Biochemist: The site on this bacterial PIN domain-containing protein mixes hydrophobic side chains with charged ones that are costly to strip of water. How does a minibinder cover such a surface?

The target is: MRILLDTHAFLWALMEPGQLSSRALGLLEDDSTEIMVSAASAWEIATKSRLGKLPGAKRVVADYPAALHGLGAMQLSITTEHALKAGMWPADHRDPFDRMLAAQSDWEKLPLVSCDPAMEQFDIEVIW

The starting binder is: MSRSRLARAAYERISEALRDGKPASEISPADVSALRFYQRTGRISDEEADEIFAAIRRLRERE

Computed backbone of the complex, before any changes:
């Protein structure tokens, strides 16, 4: 099964696994699960760390490849198609990082692992 | 060893840092906290986790 992590699920898997639901934790622990992490999450983490809004995430920014390796995760690049879909989606949600994750989830047919109820505005599969 | 790839990865990151002689400041507090969670939830044995915690404590006492 291939899945996409939202940014908080990614950080919790690295640093606070007790915050994951039993379903999310079980999915991520399974060696057969292909874990994808978006470049949008890298952008969000770097931005919020710079602004002092993610104090525990500086280590992740300092060595992002090691953070991905620590979960056995693959980076999902952002394409023009992802960007256009995120920008044009008729949902009212304003967070550009969340809109990009939803767009990639839909375009790539990757269920999104997220506990954010705002993701219900998008017509995607959400796991938690 | 655990069937959880996350628990195995946390254990191995700390173990590698200890084997490499890293100072205590280079042992991630998040990895230690995660290992405690995995111990508490049965994903790693008490013996393995406690050995790691004892090694970290000895390192901190020398610094």
């Amino acid at each position: 099964m291939r899945i996409l992590l939202d940014t908080h699920a990614f950080l919790w898997a690295l640093m606070e696994p007790g915050q994951l639901s039993s379903r999310a934790l079980g999915l991520l622990e399974d060696d057969s699960t292909e874990i994808m992490v978006s470049a949008a999450s890298a952008w969000e983490i770097a931005t919020k760390s710079r602004l002092g809004k993610l104090p525990g995430a500086k280590r992740v920014v300092a060595d992002y490849p090691a953070a991905l390796h620590g979960l056995g995760a693959m980076q999902l690049s952002i394409t023009t198609e992802h960007a256009l879909k995120a920008g044009m989606w008729p949902a009212d949600h304003r967070d550009p990082f969340d809109r990009m994750l939803a767009a990639q989830s839909d375009w790539e047919k990757l269920p999104l692992v997220s506990c954010d109820p705002a993701m219900e505005q998008f017509d995607i599969e959400v796991i938690w | 060893m655990s069937r959880s790839r996350l628990a195995r990865a946390a254990y191995e990151r700390i173990s590698e840092a200890l084997r490499d002689g890293k100072p205590a400041s280079e042992i991630s507090p998040a990895d230690v906290s995660a290992l405690r969670f995995y111990q508490r939830t049965g994903r790693i044995s008490d013996e393995e986790a406690d050995e790691i915690f004892a090694a970290i404590r000895r390192l901190r006492e020398r610094e």

Structural biologist: I can offer only predictions, since every structure and binding change here is computed, not measured.

Biochemist: Take the binder's arginine 3 to glutamate, glutamate 26 to tryptophan, alanine 34 to threonine and phenylalanine 37 to aspartate.

Structural biologist: The set is predicted to be severely damaging, leaving no reliable placement. In the second helix, Ala34 and Phe37 originally cover target Pro17, with Phe37 also reaching Gly18 and Leu25. Aspartate probably suits that nonpolar patch poorly.

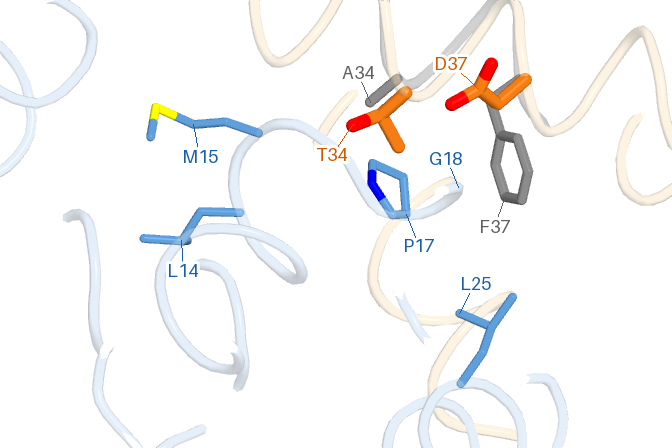
Phenylalanine 37 to aspartate and alanine 34 to threonine near target Pro17 and Leu25, with old side chains gray, new ones orange and target residues blue. These views use one predicted model apiece and draw its polar contacts as dashes; some don't hold up in repeat predictions, and the text doesn't count them.

Biochemist: Serine 2 to threonine, alanine 9 to leucine, alanine 30 to serine and tyrosine 38 to tryptophan?

Structural biologist: This variant greatly underperforms in silico and cannot be placed confidently. Beforehand, Ala9 grazes target Gly70, Ala30 meets target Met15, and Tyr38 rests on target Pro17. Larger side chains may crowd these spots.

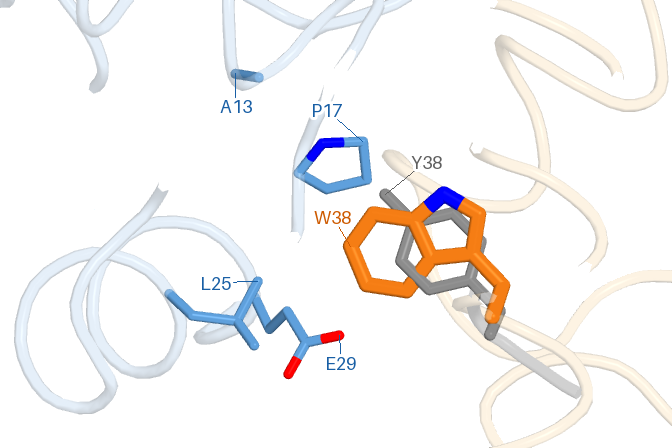
Tyrosine 38 to tryptophan near target Ala13 and Pro17.

Biochemist: Alanine 30 to isoleucine with threonine 41 to alanine?

Structural biologist: The pair is computed to be very unfavorable, with no dependable pose. Thr41 has no steady contact to lose, so isoleucine may fit badly where Ala30 meets target Met15.

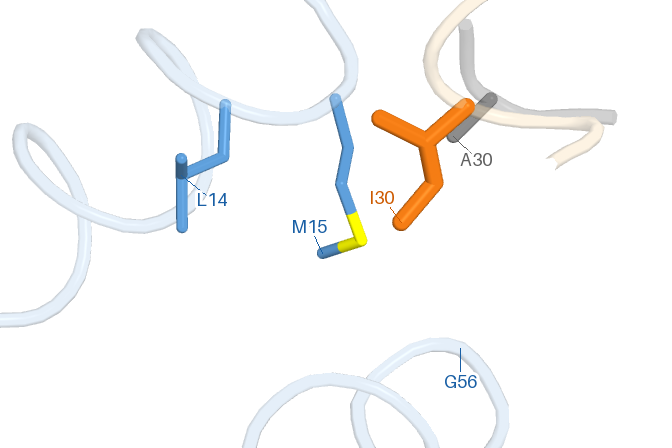
Alanine 30 to isoleucine near target Leu14 and Met15.

Biochemist: Alanine 34 to isoleucine, phenylalanine 37 to glycine and isoleucine 56 to leucine?

Structural biologist: This is predicted to improve binding and becomes the parent sequence for subsequent mutations. The binder shifts: position 34 leaves target Pro17 for Leu14 and Gly70, Gly37 gives up the ring's packing, and Arg13 reaches target His69. Position 56 stays off the interface. Removing the ring may let isoleucine settle in.

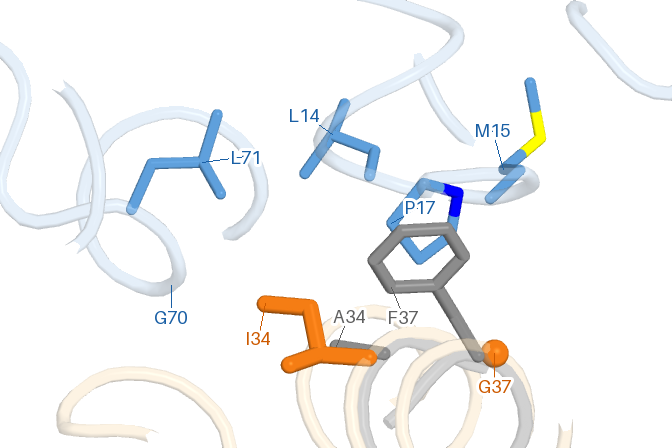
Phenylalanine 37 to glycine and alanine 34 to isoleucine near target Leu14, Pro17 and Gly70.

Biochemist: Isoleucine 34 to alanine, isoleucine 44 to phenylalanine and aspartate 46 to proline?

Structural biologist: They are predicted to impair binding severely, and placement becomes uncertain. Alanine probably cannot replace Ile34 against target Leu14 and Gly70, though proline might also disturb the binder's third helix.

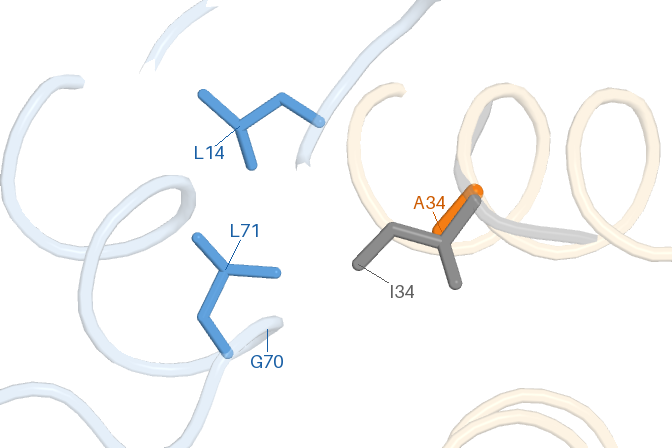
Isoleucine 34 to alanine near target Leu14 and Gly70.

Biochemist: In the first helix, arginine 5 to glutamate, leucine 6 to arginine and arginine 13 to asparagine?

Structural biologist: That round is computed to be highly unfavorable, without a credible pose. The parent's Leu6 lies against target Leu28, Glu29 and Leu71, its Arg5 against target Glu29 and Asp31, and its Arg13 against target His69. Burying a charge among leucines and setting glutamate beside acids could both be costly.

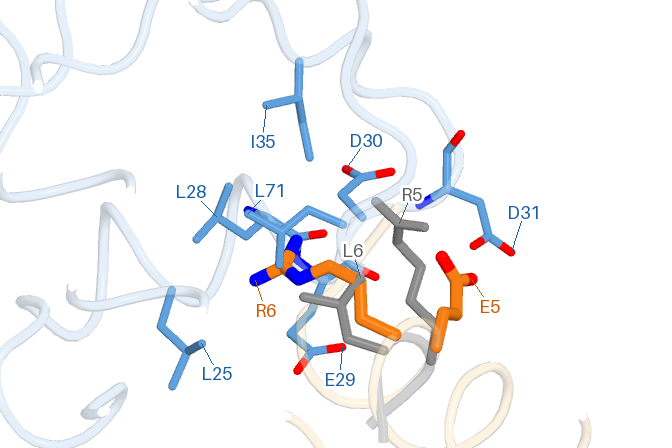
Leucine 6 to arginine and arginine 5 to glutamate near target Leu28, Asp31 and Leu71.

Biochemist: Leucine 6 to phenylalanine with threonine 41 to alanine?

Structural biologist: This greatly outperforms the parent sequence in silico and replaces it. Phe6 keeps leucine's packing partners and adds target Ile35, although a backbone hydrogen bond to target Glu29 goes. Position 41 touches target Pro17 either way. The ring plausibly fills the hydrophobic patch better, but neither mutation appears alone.

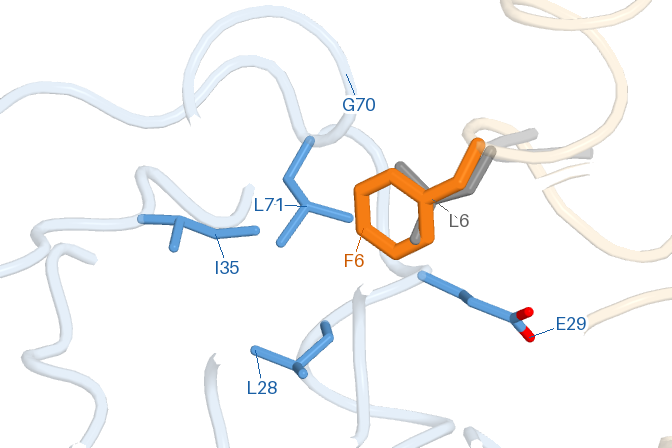
Leucine 6 to phenylalanine near target Leu28, Ile35 and Leu71.

Biochemist: Phenylalanine 6 to methionine and arginine 43 to tryptophan?

Structural biologist: Together they are predicted to be very damaging. Met6 retains target Leu28 and Leu71 but misses Ile35. In the binder's loop, Trp43 still meets target Leu25 but cannot make arginine's salt bridge to target Glu29. Either loss could matter.

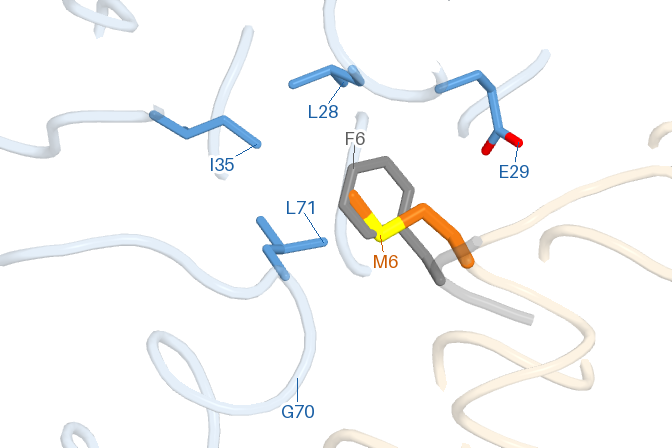
Phenylalanine 6 to methionine near target Leu28 and Ile35.

Biochemist: Glutamate 16 to lysine and serine 33 to isoleucine?

Structural biologist: The variant underperforms in silico. Ile33 presses against target Met15 and Arg59, which serine only brushes, while position 16 stays clear. Binder Arg5 loses a hydrogen bond to the target's Asp30 backbone, but the contacts offer no clear explanation.

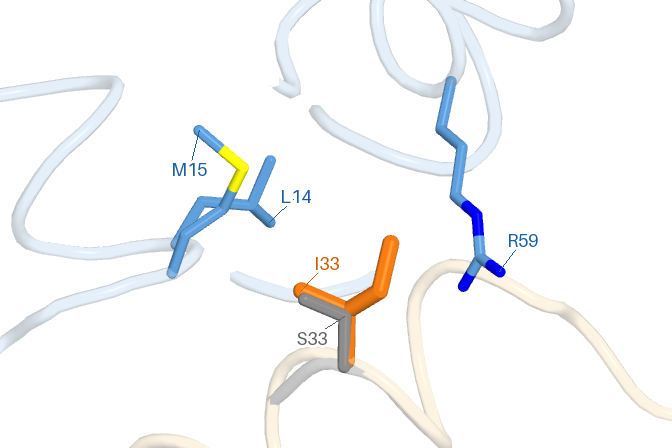
Serine 33 to isoleucine near target Met15 and Arg59.

Biochemist: The binder's aspartate 31 to alanine and tyrosine 38 to methionine?

Structural biologist: These are computed to be strongly unfavorable, leaving the pose unresolved. Tyr38 packs against target Ala13 and Pro17 and hydrogen-bonds to that alanine's backbone, whereas binder Asp31 just skims target Gly70. Losing the hydroxyl may contribute, but so may losing the aspartate.

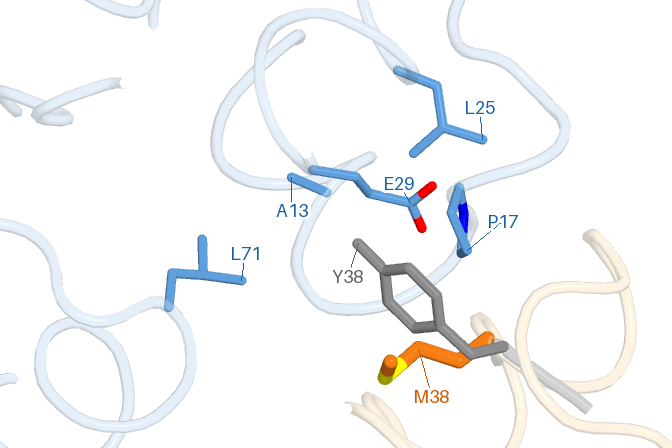
Tyrosine 38 to methionine near target Ala13 and Pro17.

Biochemist: Arginine 5 to leucine, glycine 37 to leucine and alanine 41 to isoleucine?

Structural biologist: This trio is predicted to impair binding greatly, and no trustworthy pose emerges. Leucine cannot reproduce Arg5's hydrogen bonds to the target backbone at Leu28, Asp30 and Thr33. Bulk at positions 37 and 41 may also crowd target Pro17.

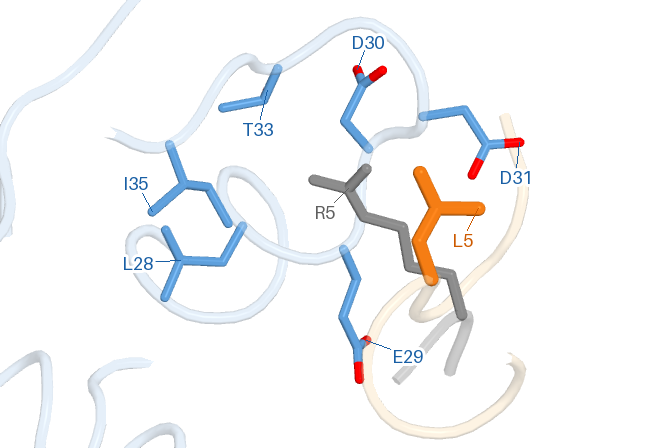
Arginine 5 to leucine near target Leu28, Asp30 and Thr33.

Biochemist: Arginine 5 to lysine, proline 29 to aspartate, alanine 30 to isoleucine and isoleucine 44 to phenylalanine?

Structural biologist: The combination is predicted to be advantageous and becomes the parent sequence. Where Ala30 meets only target Ala66, Ile30 also covers Arg59, Val60 and Ala67. Lys5 trades arginine's hydrogen bonds for a salt bridge to target Asp31 and a backbone bond to target Glu29. Asp29 grazes target Arg59, Phe44 has no steady partner, and Arg43 loses its salt bridge. Ile30 may fit now, unlike in round three, because the binder has shifted.

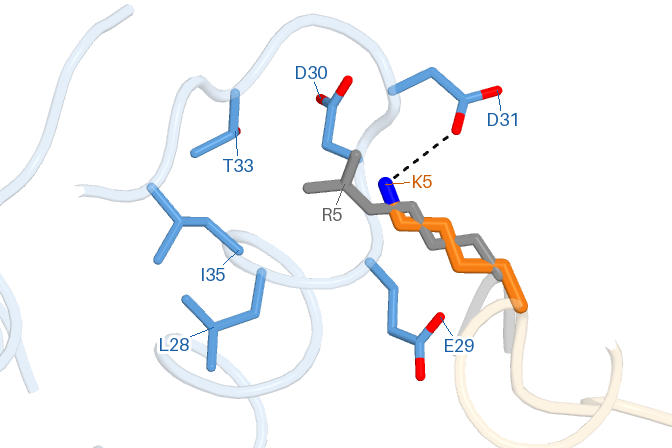
Arginine 5 to lysine near target Glu29 and Asp31.

Biochemist: Lysine 5 to glutamate, aspartate 29 to asparagine, isoleucine 30 to glutamate and alanine 41 to glutamate?

Structural biologist: In silico, this underperforms badly, with no convincing placement. Glu5 would face target Asp31, lysine's former partner, and Glu30 would bring charge to isoleucine's spot by target Val60 and Ala67. Repulsion and lost hydration are likely penalties.

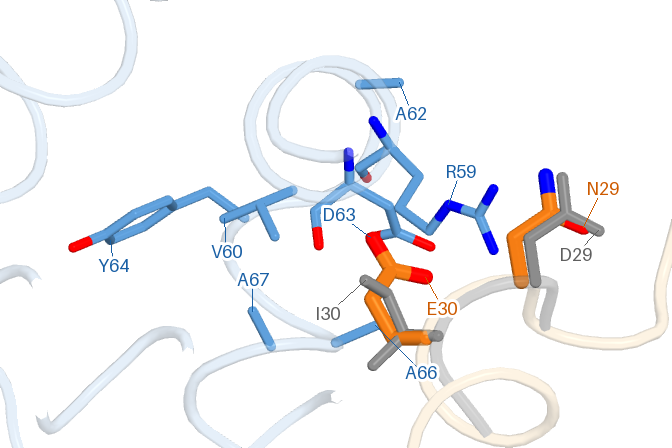
Isoleucine 30 to glutamate and aspartate 29 to asparagine near target Arg59, Val60 and Ala67.

Biochemist: Aspartate 29 to tryptophan and tyrosine 38 to leucine?

Structural biologist: That pairing is computed to be very unfavorable. Trp29 settles on target Arg59 and Val60, but Ile30 loses both, suggesting competition. Leu38 keeps target Pro17 and gains Leu25, while forfeiting tyrosine's packing and hydrogen bond at target Ala13.

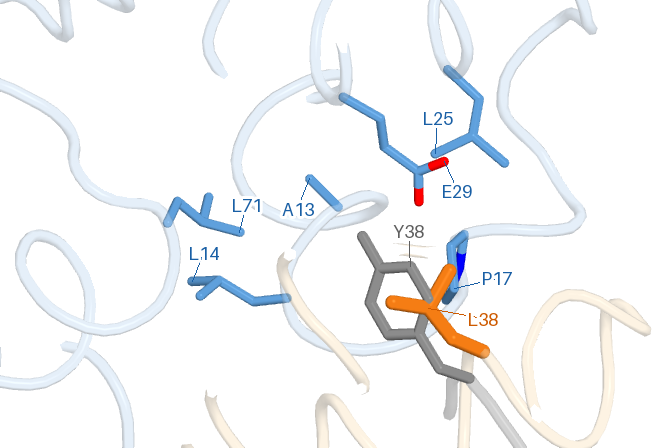
Tyrosine 38 to leucine near target Ala13, Pro17 and Leu25.

Biochemist: Serine 28 to lysine with tyrosine 38 to methionine?

Structural biologist: They are predicted to be tolerated, with little change, so the parent sequence stays. In a binder loop, Lys28 turns a glancing contact with target Asp63 into a salt bridge. Met38 keeps target Pro17 but loses Ala13. Either the bridge compensates, or tyrosine matters less than round ten suggests.

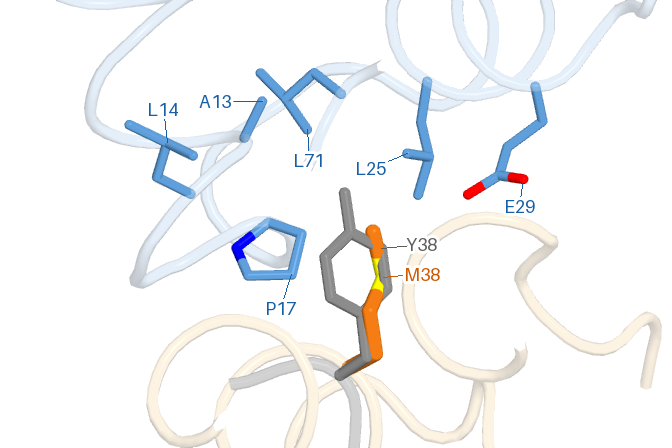
Tyrosine 38 to methionine near target Ala13, Leu14 and Pro17.

Biochemist: Serine 2 to histidine, arginine 3 to glutamate, lysine 5 to arginine and glutamate 48 to arginine?

Structural biologist: The set is computed to be roughly neutral and is not carried forward. Arg5 preserves lysine's salt bridge to target Asp31, and the other three positions lack steady contacts before or after. Either positive side chain seems to serve.

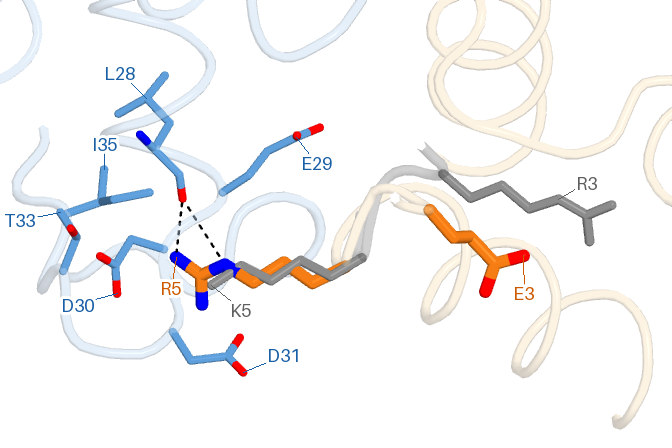
Lysine 5 to arginine and arginine 3 to glutamate near target Glu29 and Asp31.

Biochemist: Which design is best overall?

Structural biologist: The one from round twelve, predicted to bind far better than the start. It carries Lys5, Phe6, Asp29, Ile30, Ile34, Gly37, Ala41, Phe44 and Leu56.

Its sequence is: MSRSKFARAAYERISEALRDGKPASEISDIDVSILRGYQRAGRFSDEEADEIFAALRRLRERE

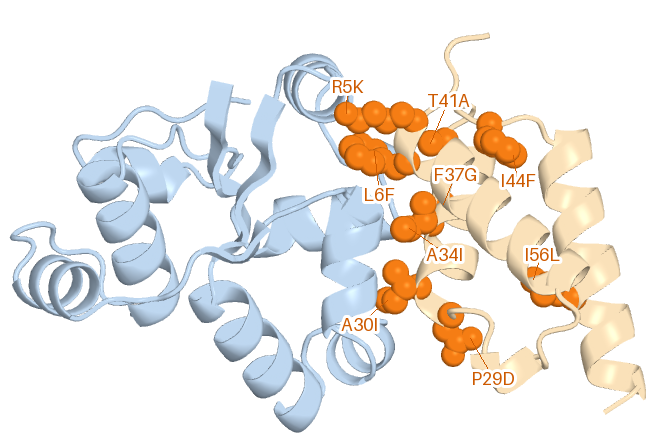
The final complex, with the target pale blue, the binder pale orange and side chains that differ from the start as orange spheres.

Biochemist: So what does this target want from a binder?

Structural biologist: The predictions favor hydrophobic anchors: phenylalanine at 6 against target Leu28, Ile35 and Leu71, isoleucine at 30 against target Val60, Ala66 and Ala67, and isoleucine at 34 against target Leu14 and Gly70. Around them, they favor lysine or arginine at 5 near target Asp31, small residues at 37 and 41, and tyrosine at 38 over target Ala13 and Pro17, although methionine is tolerated alongside Lys28.

They argue against acid at 5, charge or smaller side chains at the anchors, and bulk that competes with Ile30. Because the mutations come in groups, each preference remains an inference.